Fitting an antibody to a cotton B3 domain

The surface this antibody covers is a patch of beta strands rich in aromatic and aliphatic side chains. Beside it lie a short polar loop and, near the start of the chain, a stretch carrying an arginine. The patch belongs to a TF-B3 domain-containing protein from Gossypium (cotton), and the sequence here may be just one domain of it.

Target sequence: MGGRGLVLVIQKTIFFSDINSTACRFSIPFSQVKTHDFLNEAEAKELDDKNPMQVWLLDPSMKGTSITLNKWVMGSSSLYVLTNTWNPIVKNNQLKKGDTVQLWSFRMNSLLCFALIKL

Starting antibody Fv: VH: EVQLVESGAEVKKPGSSVKVSCKASGYSFSSDMLHWVRQAPGQGLEWMGGIIPKLQIKYYAQKFQGRVTITADESTSTAYMELSSLRSEDTAVYYCARLDLDDEGDGPVWGQGTTVTVSS VL: QSALTQPASVSGSLGQSVTISCTGTSSDVGKSFAISWYQQHPGKAPNLMIYENSRFSGVSNRFSGSKSGNTASLTISGLQAEDEADYYCSSLNNSLKYVFGGGTKLTVL

Structure prediction before any mutation:
């Protein structure tokens, strides 16, 4: 099972593709991930099986929303992505290419949640 | 072994403020959420808000937005809830609580409750 | 006031079963992943009884939870005197906010 408490998943610079409204996703490339320990064993298996997972996100303004977590495999590389409800978060928080953000994970009643912090 | 110990009972006049403390032990205070829930006499439970201390992430129930301030001091593992512009209907027991289950099946932990009485 | 509606009171005789309902919106109940039930005796903090459809560790199998549509239910079978208490449902909604029901007083006759 996954851990309890706050885990830093990634610190990254916002890419153009993260703010492209057609893409509608926040990328978490495996090459930049601080740890995979934000997932428990069952969750990691679900993502490996290409099953999207509903999770929650607190945006930089502390507004909570549901969002979809998935794993994409692109050749020999992989990434996690936050999709579905990402575009409103970009607009409401005025995220721009070059912004530095941190994504933290935590649990509420064993549910996987994230907090996005704009540095 | 997880404990949440709240400050003592308070008697306040309308229009004033109250600040209730909650000292935590036995867990990673900075990394876990801490919540505040109140209960007026003969009434139900009301969630007021919560905090993740390490990130200073604070979020509040709409009803209390603008009147409640939740803070935390990591160095003393102590959370605070301050409610301003007190009215008689704010008379209640105020709990701090860890409401979330962990993956190991450990359940919620509640403080003993702080009675705040608002009377003119 | 409360987004989660519970009956103000229910009663049952020793050995019988009762069901306490908790009705809300789709986001508060239907799509919520965190429906819980708490028992509270006078002068004490609430105790978790049911988390989703699972009993919390140490809770009697006389307690069970279920959900259908926008209604969650707590069923207590084989009523005992110590079951007389207040019962609250709670939800973690899509905005990551806890919502409590108004509470139900259970009287054991």
């Amino acid at each position: 099972m996954g851990g309890r408490g706050l885990v830093l998943v990634i610190q990254k610079t916002i890419f153009f593709s993260d703010i492209n409204s057609t893409a509608c996703r926040f990328s978490i490339p495996f090459s930049q991930v601080k740890t995979h320990d934000f997932l428990n064993e069952a969750e990691a298996k679900e993502l490996d099986d290409k099953n999207p997972m509903q999770v929650w996100l607190l945006d930089p303004s502390m507004k909570g929303t549901s969002i979809t977590l998935n794993k994409w495999v692109m050749g020999s590389s992989s990434l996690y992505v936050l999709t579905n409800t990402w575009n409103p978060i970009v607009k409401n928080n005025q995220l721009k290419k070059g912004d530095t953000v941190q994504l933290w994970s935590f649990r509420m009643n064993s549910l996987l949640c994230f907090a996005l912090i704009k540095l | 072994e997880v404990q949440l110990v709240e400050s003592g009972a308070e008697v306040k006049k309308p229009g004033s403020s109250v600040k209730v403390s909650c000292k935590a032990s036995g867990y990673s205070f900075s990394s876990d959420m801490l919540h505040w829930v109140r209960q007026a006499p003969g009434q139900g439970l009301e969630w007021m808000g919560g905090i993740i201390p390490k990130l200073q992430i604070k979020y509040y129930a709409q009803k209390f937005q603008g009147r409640v301030t939740i803070t935390a001091d990591e160095s003393t593992s102590t959370a605070y809830m301050e409610l301003s512009s007190l009215r008689s209907e704010d008379t209640a027991v105020y709990y701090c609580a860890r409401l979330d289950l962990d993956d190991e099946g450990d359940g919620p932990v509640w403080g003993q409750g702080t009675t705040v009485t608002v009377s003119s | 006031q409360s987004a989660l509606t519970q009956p103000a009171s229910v009663s049952g005789s020793l050995g019988q079963s009762v069901t306490i309902s908790c009705t809300g919106t789709s986001s508060d109940v239907g799509k919520s992943f965190a429906i819980s039930w708490y028992q509270q005796h006078p002068g004490k903090a609430p105790n978790l009884m049911i988390y989703e459809n699972s009993r919390f560790s140490g809770v009697s199998n006389r307690f069970s939870g279920s959900k259908s549509g926008n209604t969650a239910s707590l069923t207590i079978s084989g009523l005992q005197a110590e079951d007389e208490a207040d019962y609250y449902c709670s939800s973690l909604n899509n905005s990551l906010k806890y919502v409590f029901g108004g509470g139900t007083k259970l009287t054991v006759l």

All structures and outcomes here are computed rather than measured, with effects on binding inferred from how the modelled interfaces score. Antibody residues carry H: or L: for the heavy or light chain, and target residues have no prefix. Numbering runs sequentially along each chain and follows no antibody scheme. Each step makes replacements in the template, the best design so far, and is compared with it.

Step 1. H:I52W replaces a CDR-H2 isoleucine that rests against L6 and F106. The variant scores below the template and is dropped. Tryptophan keeps F106 but trades L6 for L58 and A115, the antibody shifts, and H:D100 loses its hydrogen bond to the N109 backbone. The large ring probably cannot fit without displacing its neighbours.

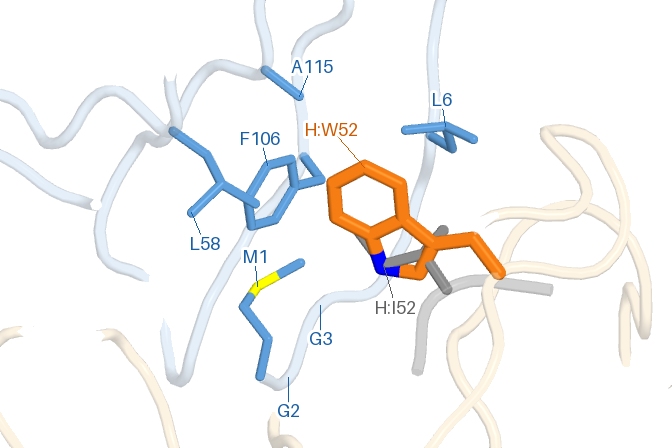
H:I52W near L6, L58, F106 and A115, with the old side chain gray, the new one orange and target residues blue. In every panel, a dashed line is a polar contact in that particular model; the text counts only contacts that most of the models share.

Step 2. L:A34R changes a CDR-L1 alanine that grazes N109 and L111, while L:L92V shortens a CDR-L3 leucine lying against M108 and L111. Together they score above the template, and both are carried forward. Arginine contacts S110 and L111 and makes a backbone hydrogen bond to N109, while valine adds N109 to the leucine's partners. Fuller coverage of this loop may explain the gain, though neither replacement can be credited alone.

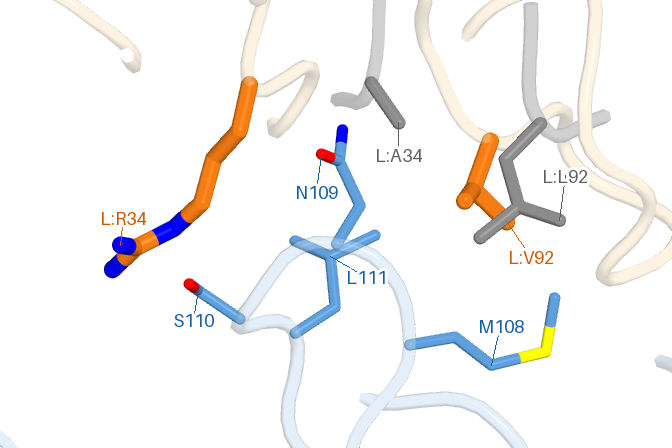
L:A34R and L:L92V beside M108, N109, S110 and L111.

Step 3. H:Y59F removes the hydroxyl from a CDR-H2 tyrosine with no lasting target contact. L:L96D puts a charge in place of a CDR-L3 leucine nestled among W56, L58, M108 and C113. The pair scores level with the template, which stays. Aspartate disengages, but phenylalanine meets W56, L58, F106 and M108, so one hydrophobic contact may be compensating for another.

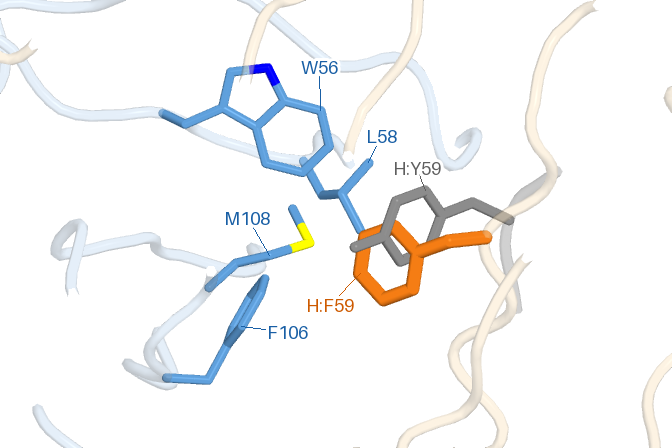
H:Y59F with W56, L58, F106 and M108.

Step 4. H:K54D reverses the charge of a CDR-H2 lysine lying on L6, and H:E104T changes a CDR-H3 glutamate with no regular target partner. This combination scores below the template and is set aside. Aspartate only brushes L6, and threonine stays unengaged. The lysine's long hydrocarbon stem may suit a leucine neighbour better than a short acid does.

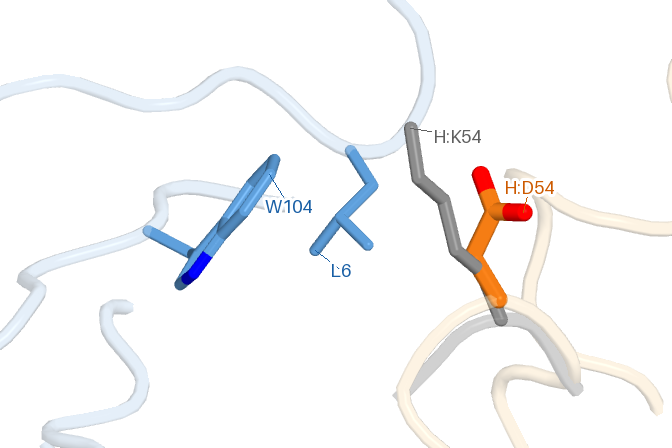
H:K54D near L6 and W104.

Step 5. H:E104T appears again, now with L:L96S, which replaces the leucine touching W56, L58, M108 and C113. The result scores far below the template, and neither is kept. Serine retains only W56, while threonine again finds no partner. Uncovering the hydrophobic patch is the likely cost, this time without H:F59 to compensate.

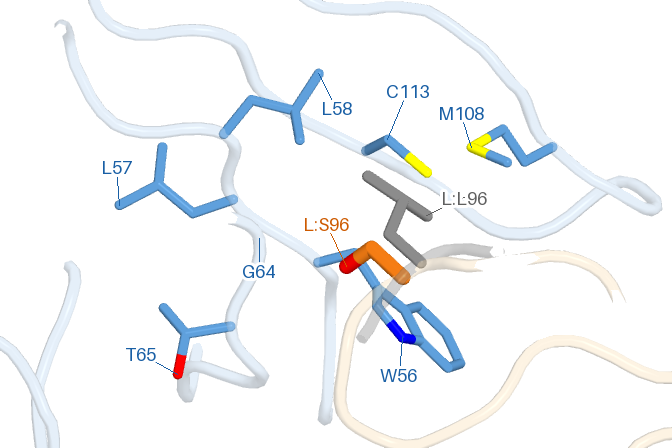
L:L96S with W56, L58, M108 and C113.

Step 6. H:L101W enlarges a CDR-H3 leucine that just reaches S110. Scoring above the template, this variant takes its place. Tryptophan lies against both N109 and S110, and its broad ring plausibly covers the loop better. That seems to outweigh the contacts lost between H:D100 and M108 and between L:R34 and S110.

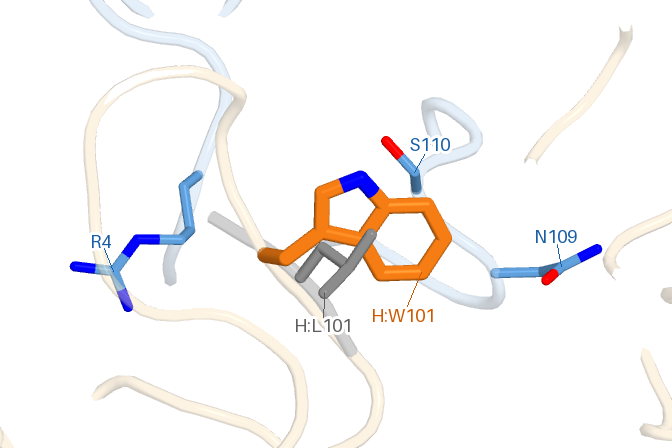
H:L101W near R4, N109 and S110.

Step 7. H:W101V exchanges that tryptophan, with its hold on N109 and S110, for a small branched residue. It scores below the template, so tryptophan stays. Valine scarcely reaches S110, much like the earlier leucine, which supports the idea that this position needs reach and surface area.

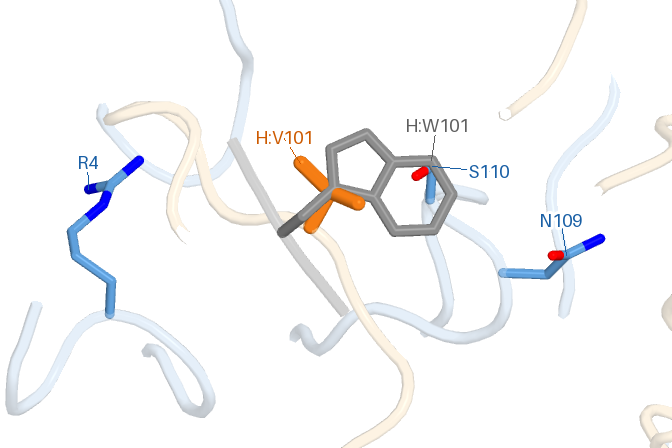
H:W101V near R4, N109 and S110.

Step 8. L:Y98V replaces a CDR-L3 tyrosine that touches M108 and N109 and hydrogen bonds to the N109 backbone. The variant scores above the template and becomes the new one. Valine itself hardly meets either residue, and L:S36 loses a hydrogen bond to N109. However, H:L99 now pairs backbone to backbone with N109, and L:R34 reaches W56 and the Q54 backbone. Removing bulk may let the surrounding loops settle more favorably.

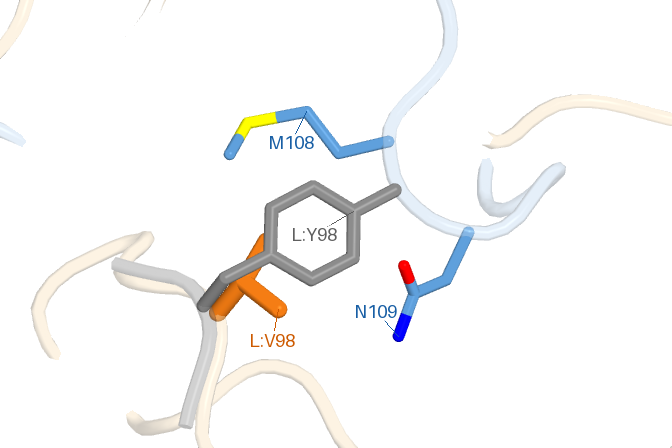
L:Y98V beside M108 and N109.

Step 9. H:D106Y replaces a CDR-H3 aspartate that forms a salt bridge with R4. It scores about even with the template and is not adopted. Tyrosine lies against R4, and the positive H:R98 is no longer close to that arginine. Ring packing and reduced repulsion could offset the missing salt bridge.

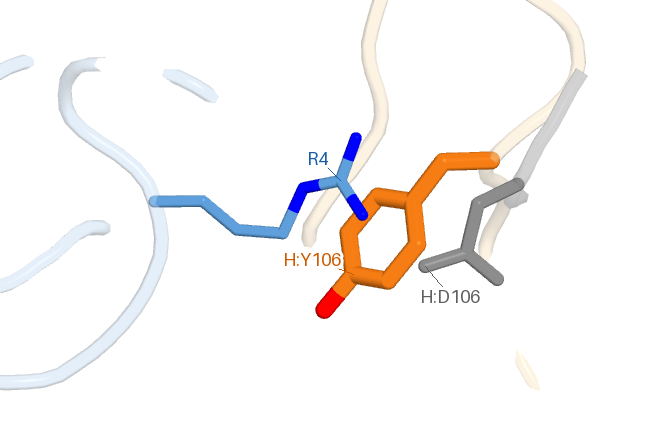
H:D106Y beside R4.

Step 10. H:D100Q and H:W101Y alter neighbours in CDR-H3. The aspartate touches R107, the tryptophan covers N109 and S110, and both hydrogen bond with S110. The pair scores below the template and is discarded. Glutamine keeps R107 and tyrosine keeps S110, but those hydrogen bonds vanish, as does the one between H:L99 and N109. A looser fit around the loop is the likely cause.

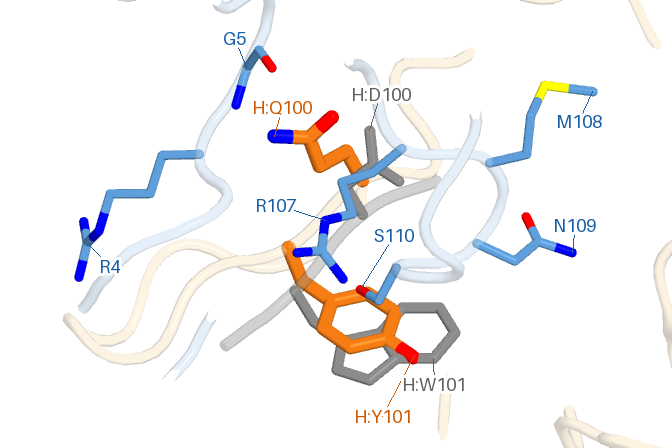
H:D100Q and H:W101Y with R4, R107, N109 and S110.

Step 11. H:D106N swaps the aspartate paired with R4 for a neutral amide of similar shape. This scores far below the template, which keeps its aspartate. Asparagine makes no stable target contact, and the bond from H:L99 to N109 is lost. Read alongside step 9, this suggests that the position must engage R4, whether through a charge or a ring.

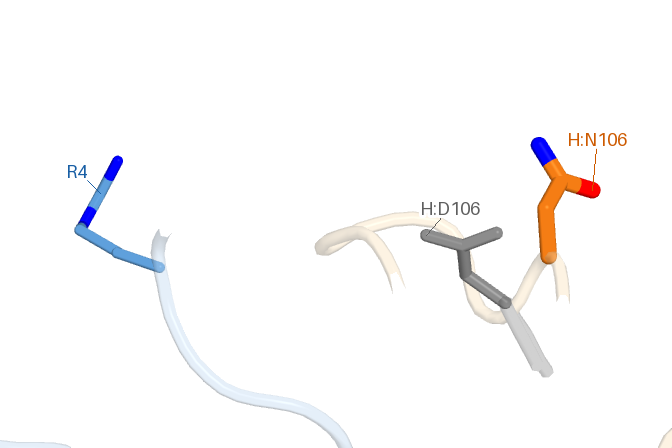
H:D106N beside R4.

Step 12. H:D102K reverses the charge of another CDR-H3 aspartate that leans on R4 and forms a salt bridge with it. The variant scores below the template and is left behind. Lysine moves to G2, G3, N40 and the D37 backbone, ending up against the positive R107. These new contacts apparently cannot repay the exchange of attraction for repulsion.

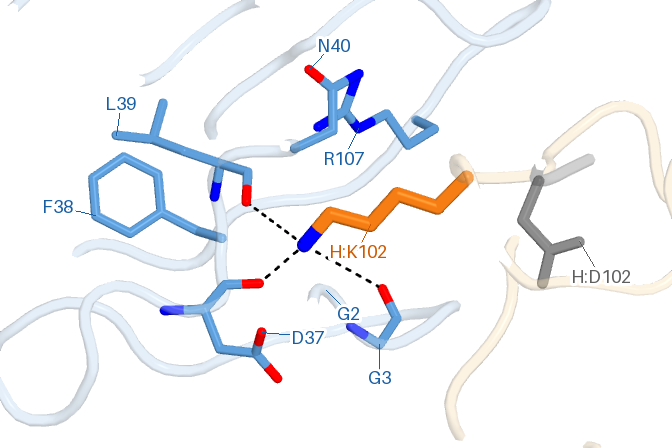
H:D102K near G2, G3, D37, N40 and R107, with the old antibody laid onto the new pose.

Step 13. H:I52F puts an aromatic ring in place of the isoleucine touching L6 and F106. It scores far below the template, so isoleucine remains. Phenylalanine has the same partners, but H:K54 leaves L6 and H:H35 leaves M108. Crowding is plausible, as with tryptophan, although the contacts do not explain why this drop is so large.

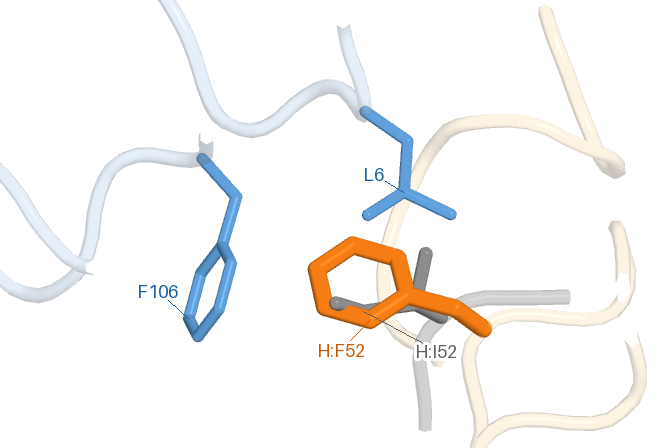
H:I52F with L6 and F106.

Step 14. H:D32Y changes a CDR-H1 aspartate that skims G5, and H:W101E replaces the tryptophan on N109 and S110. Together they score below the template and are not retained. Tyrosine settles on G5, but glutamate leaves the loop for G2, and H:D102 loses its salt bridge to R4. Losing the tryptophan probably contributes, as in step 7.

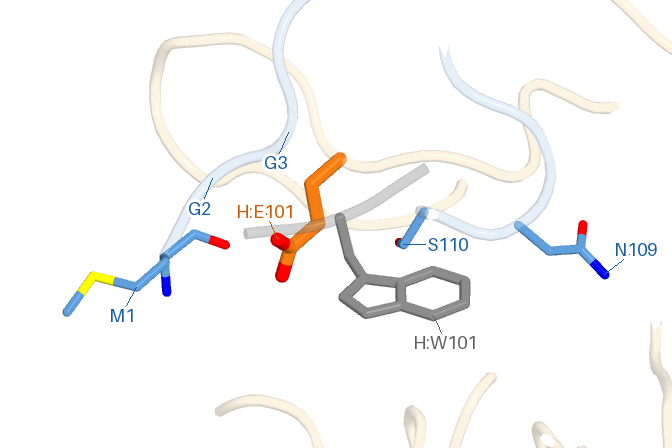
H:W101E with G2, N109 and S110.

Step 15. H:K54M replaces the lysine on L6, while L:L96F replaces the leucine now touching W56, L58, G64, M108 and C113. This design scores far below the template, which is unchanged. Methionine keeps L6 and adds W104, but phenylalanine holds only W56 and C113. A rigid ring may fit this patch poorly, though the two effects cannot be separated.

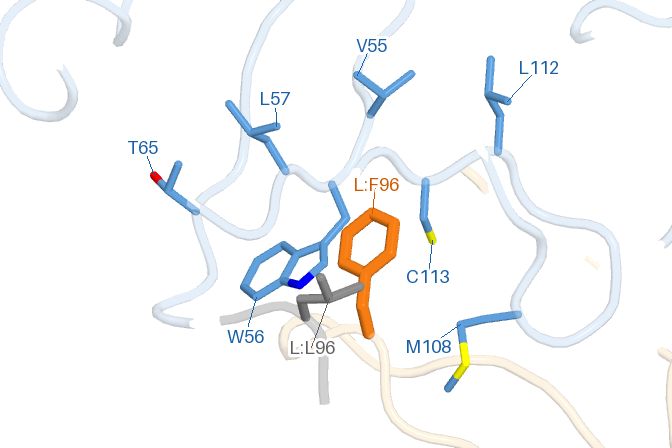
L:L96F with W56, M108 and C113.

Step 16. L:K31F replaces a CDR-L1 lysine in faint contact with Q54. The variant scores on a par with the template and is not taken up. Phenylalanine rests on Q54, while L:R34 loses W56 and H:L99 loses its bond to N109. Gains and losses appear to cancel.

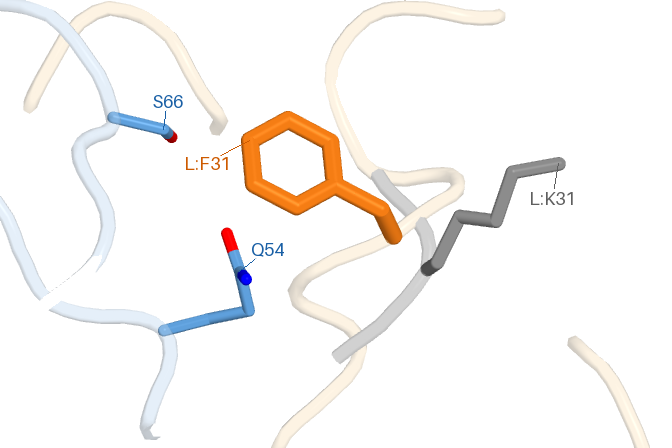
L:K31F near Q54 and S66.

The best design overall is the one from step 8, carrying H:L101W, L:A34R, L:L92V and L:Y98V. It scores far above the starting antibody, and its interface is predicted with confidence.

Final sequence: VH: EVQLVESGAEVKKPGSSVKVSCKASGYSFSSDMLHWVRQAPGQGLEWMGGIIPKLQIKYYAQKFQGRVTITADESTSTAYMELSSLRSEDTAVYYCARLDWDDEGDGPVWGQGTTVTVSS VL: QSALTQPASVSGSLGQSVTISCTGTSSDVGKSFRISWYQQHPGKAPNLMIYENSRFSGVSNRFSGSKSGNTASLTISGLQAEDEADYYCSSVNNSLKVVFGGGTKLTVL

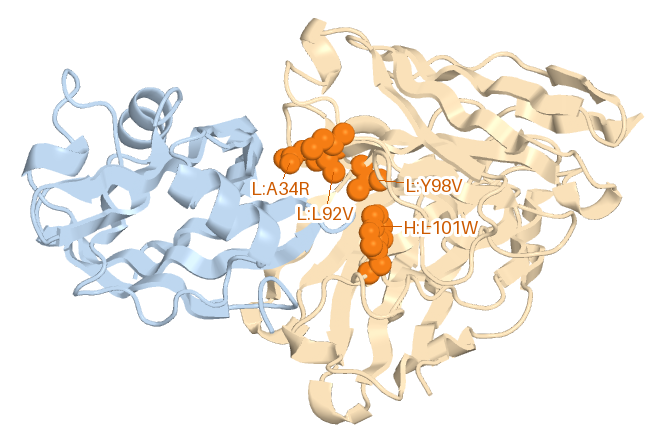
The final complex, with the target pale blue, the antibody pale orange and side chains that differ from the start as orange spheres.

On the target's strands, the predictions favor medium-sized aliphatic side chains: isoleucine at H:52 against L6 and F106, and leucine at L:96 among W56, L58, M108 and C113. H:M33 and H:L55 extend this hydrophobic cover. Aromatic rings at H:52 are best avoided. Changing L:96 also looks risky, although it is only tested in pairs, and aspartate is tolerated alongside H:Y59F.

Around N109 and S110, the models favor a broad tryptophan at H:101 and a small valine at L:98, with hydrogen bonds from H:L99 and H:D100 left intact. Arginine at L:34 and valine at L:92 are favored as a pair. Facing R4, the predictions support aspartates at H:102 and H:106, with tyrosine an acceptable alternative at H:106. They argue against a positive charge at H:102, a short neutral amide at H:106 and a smaller residue at H:101.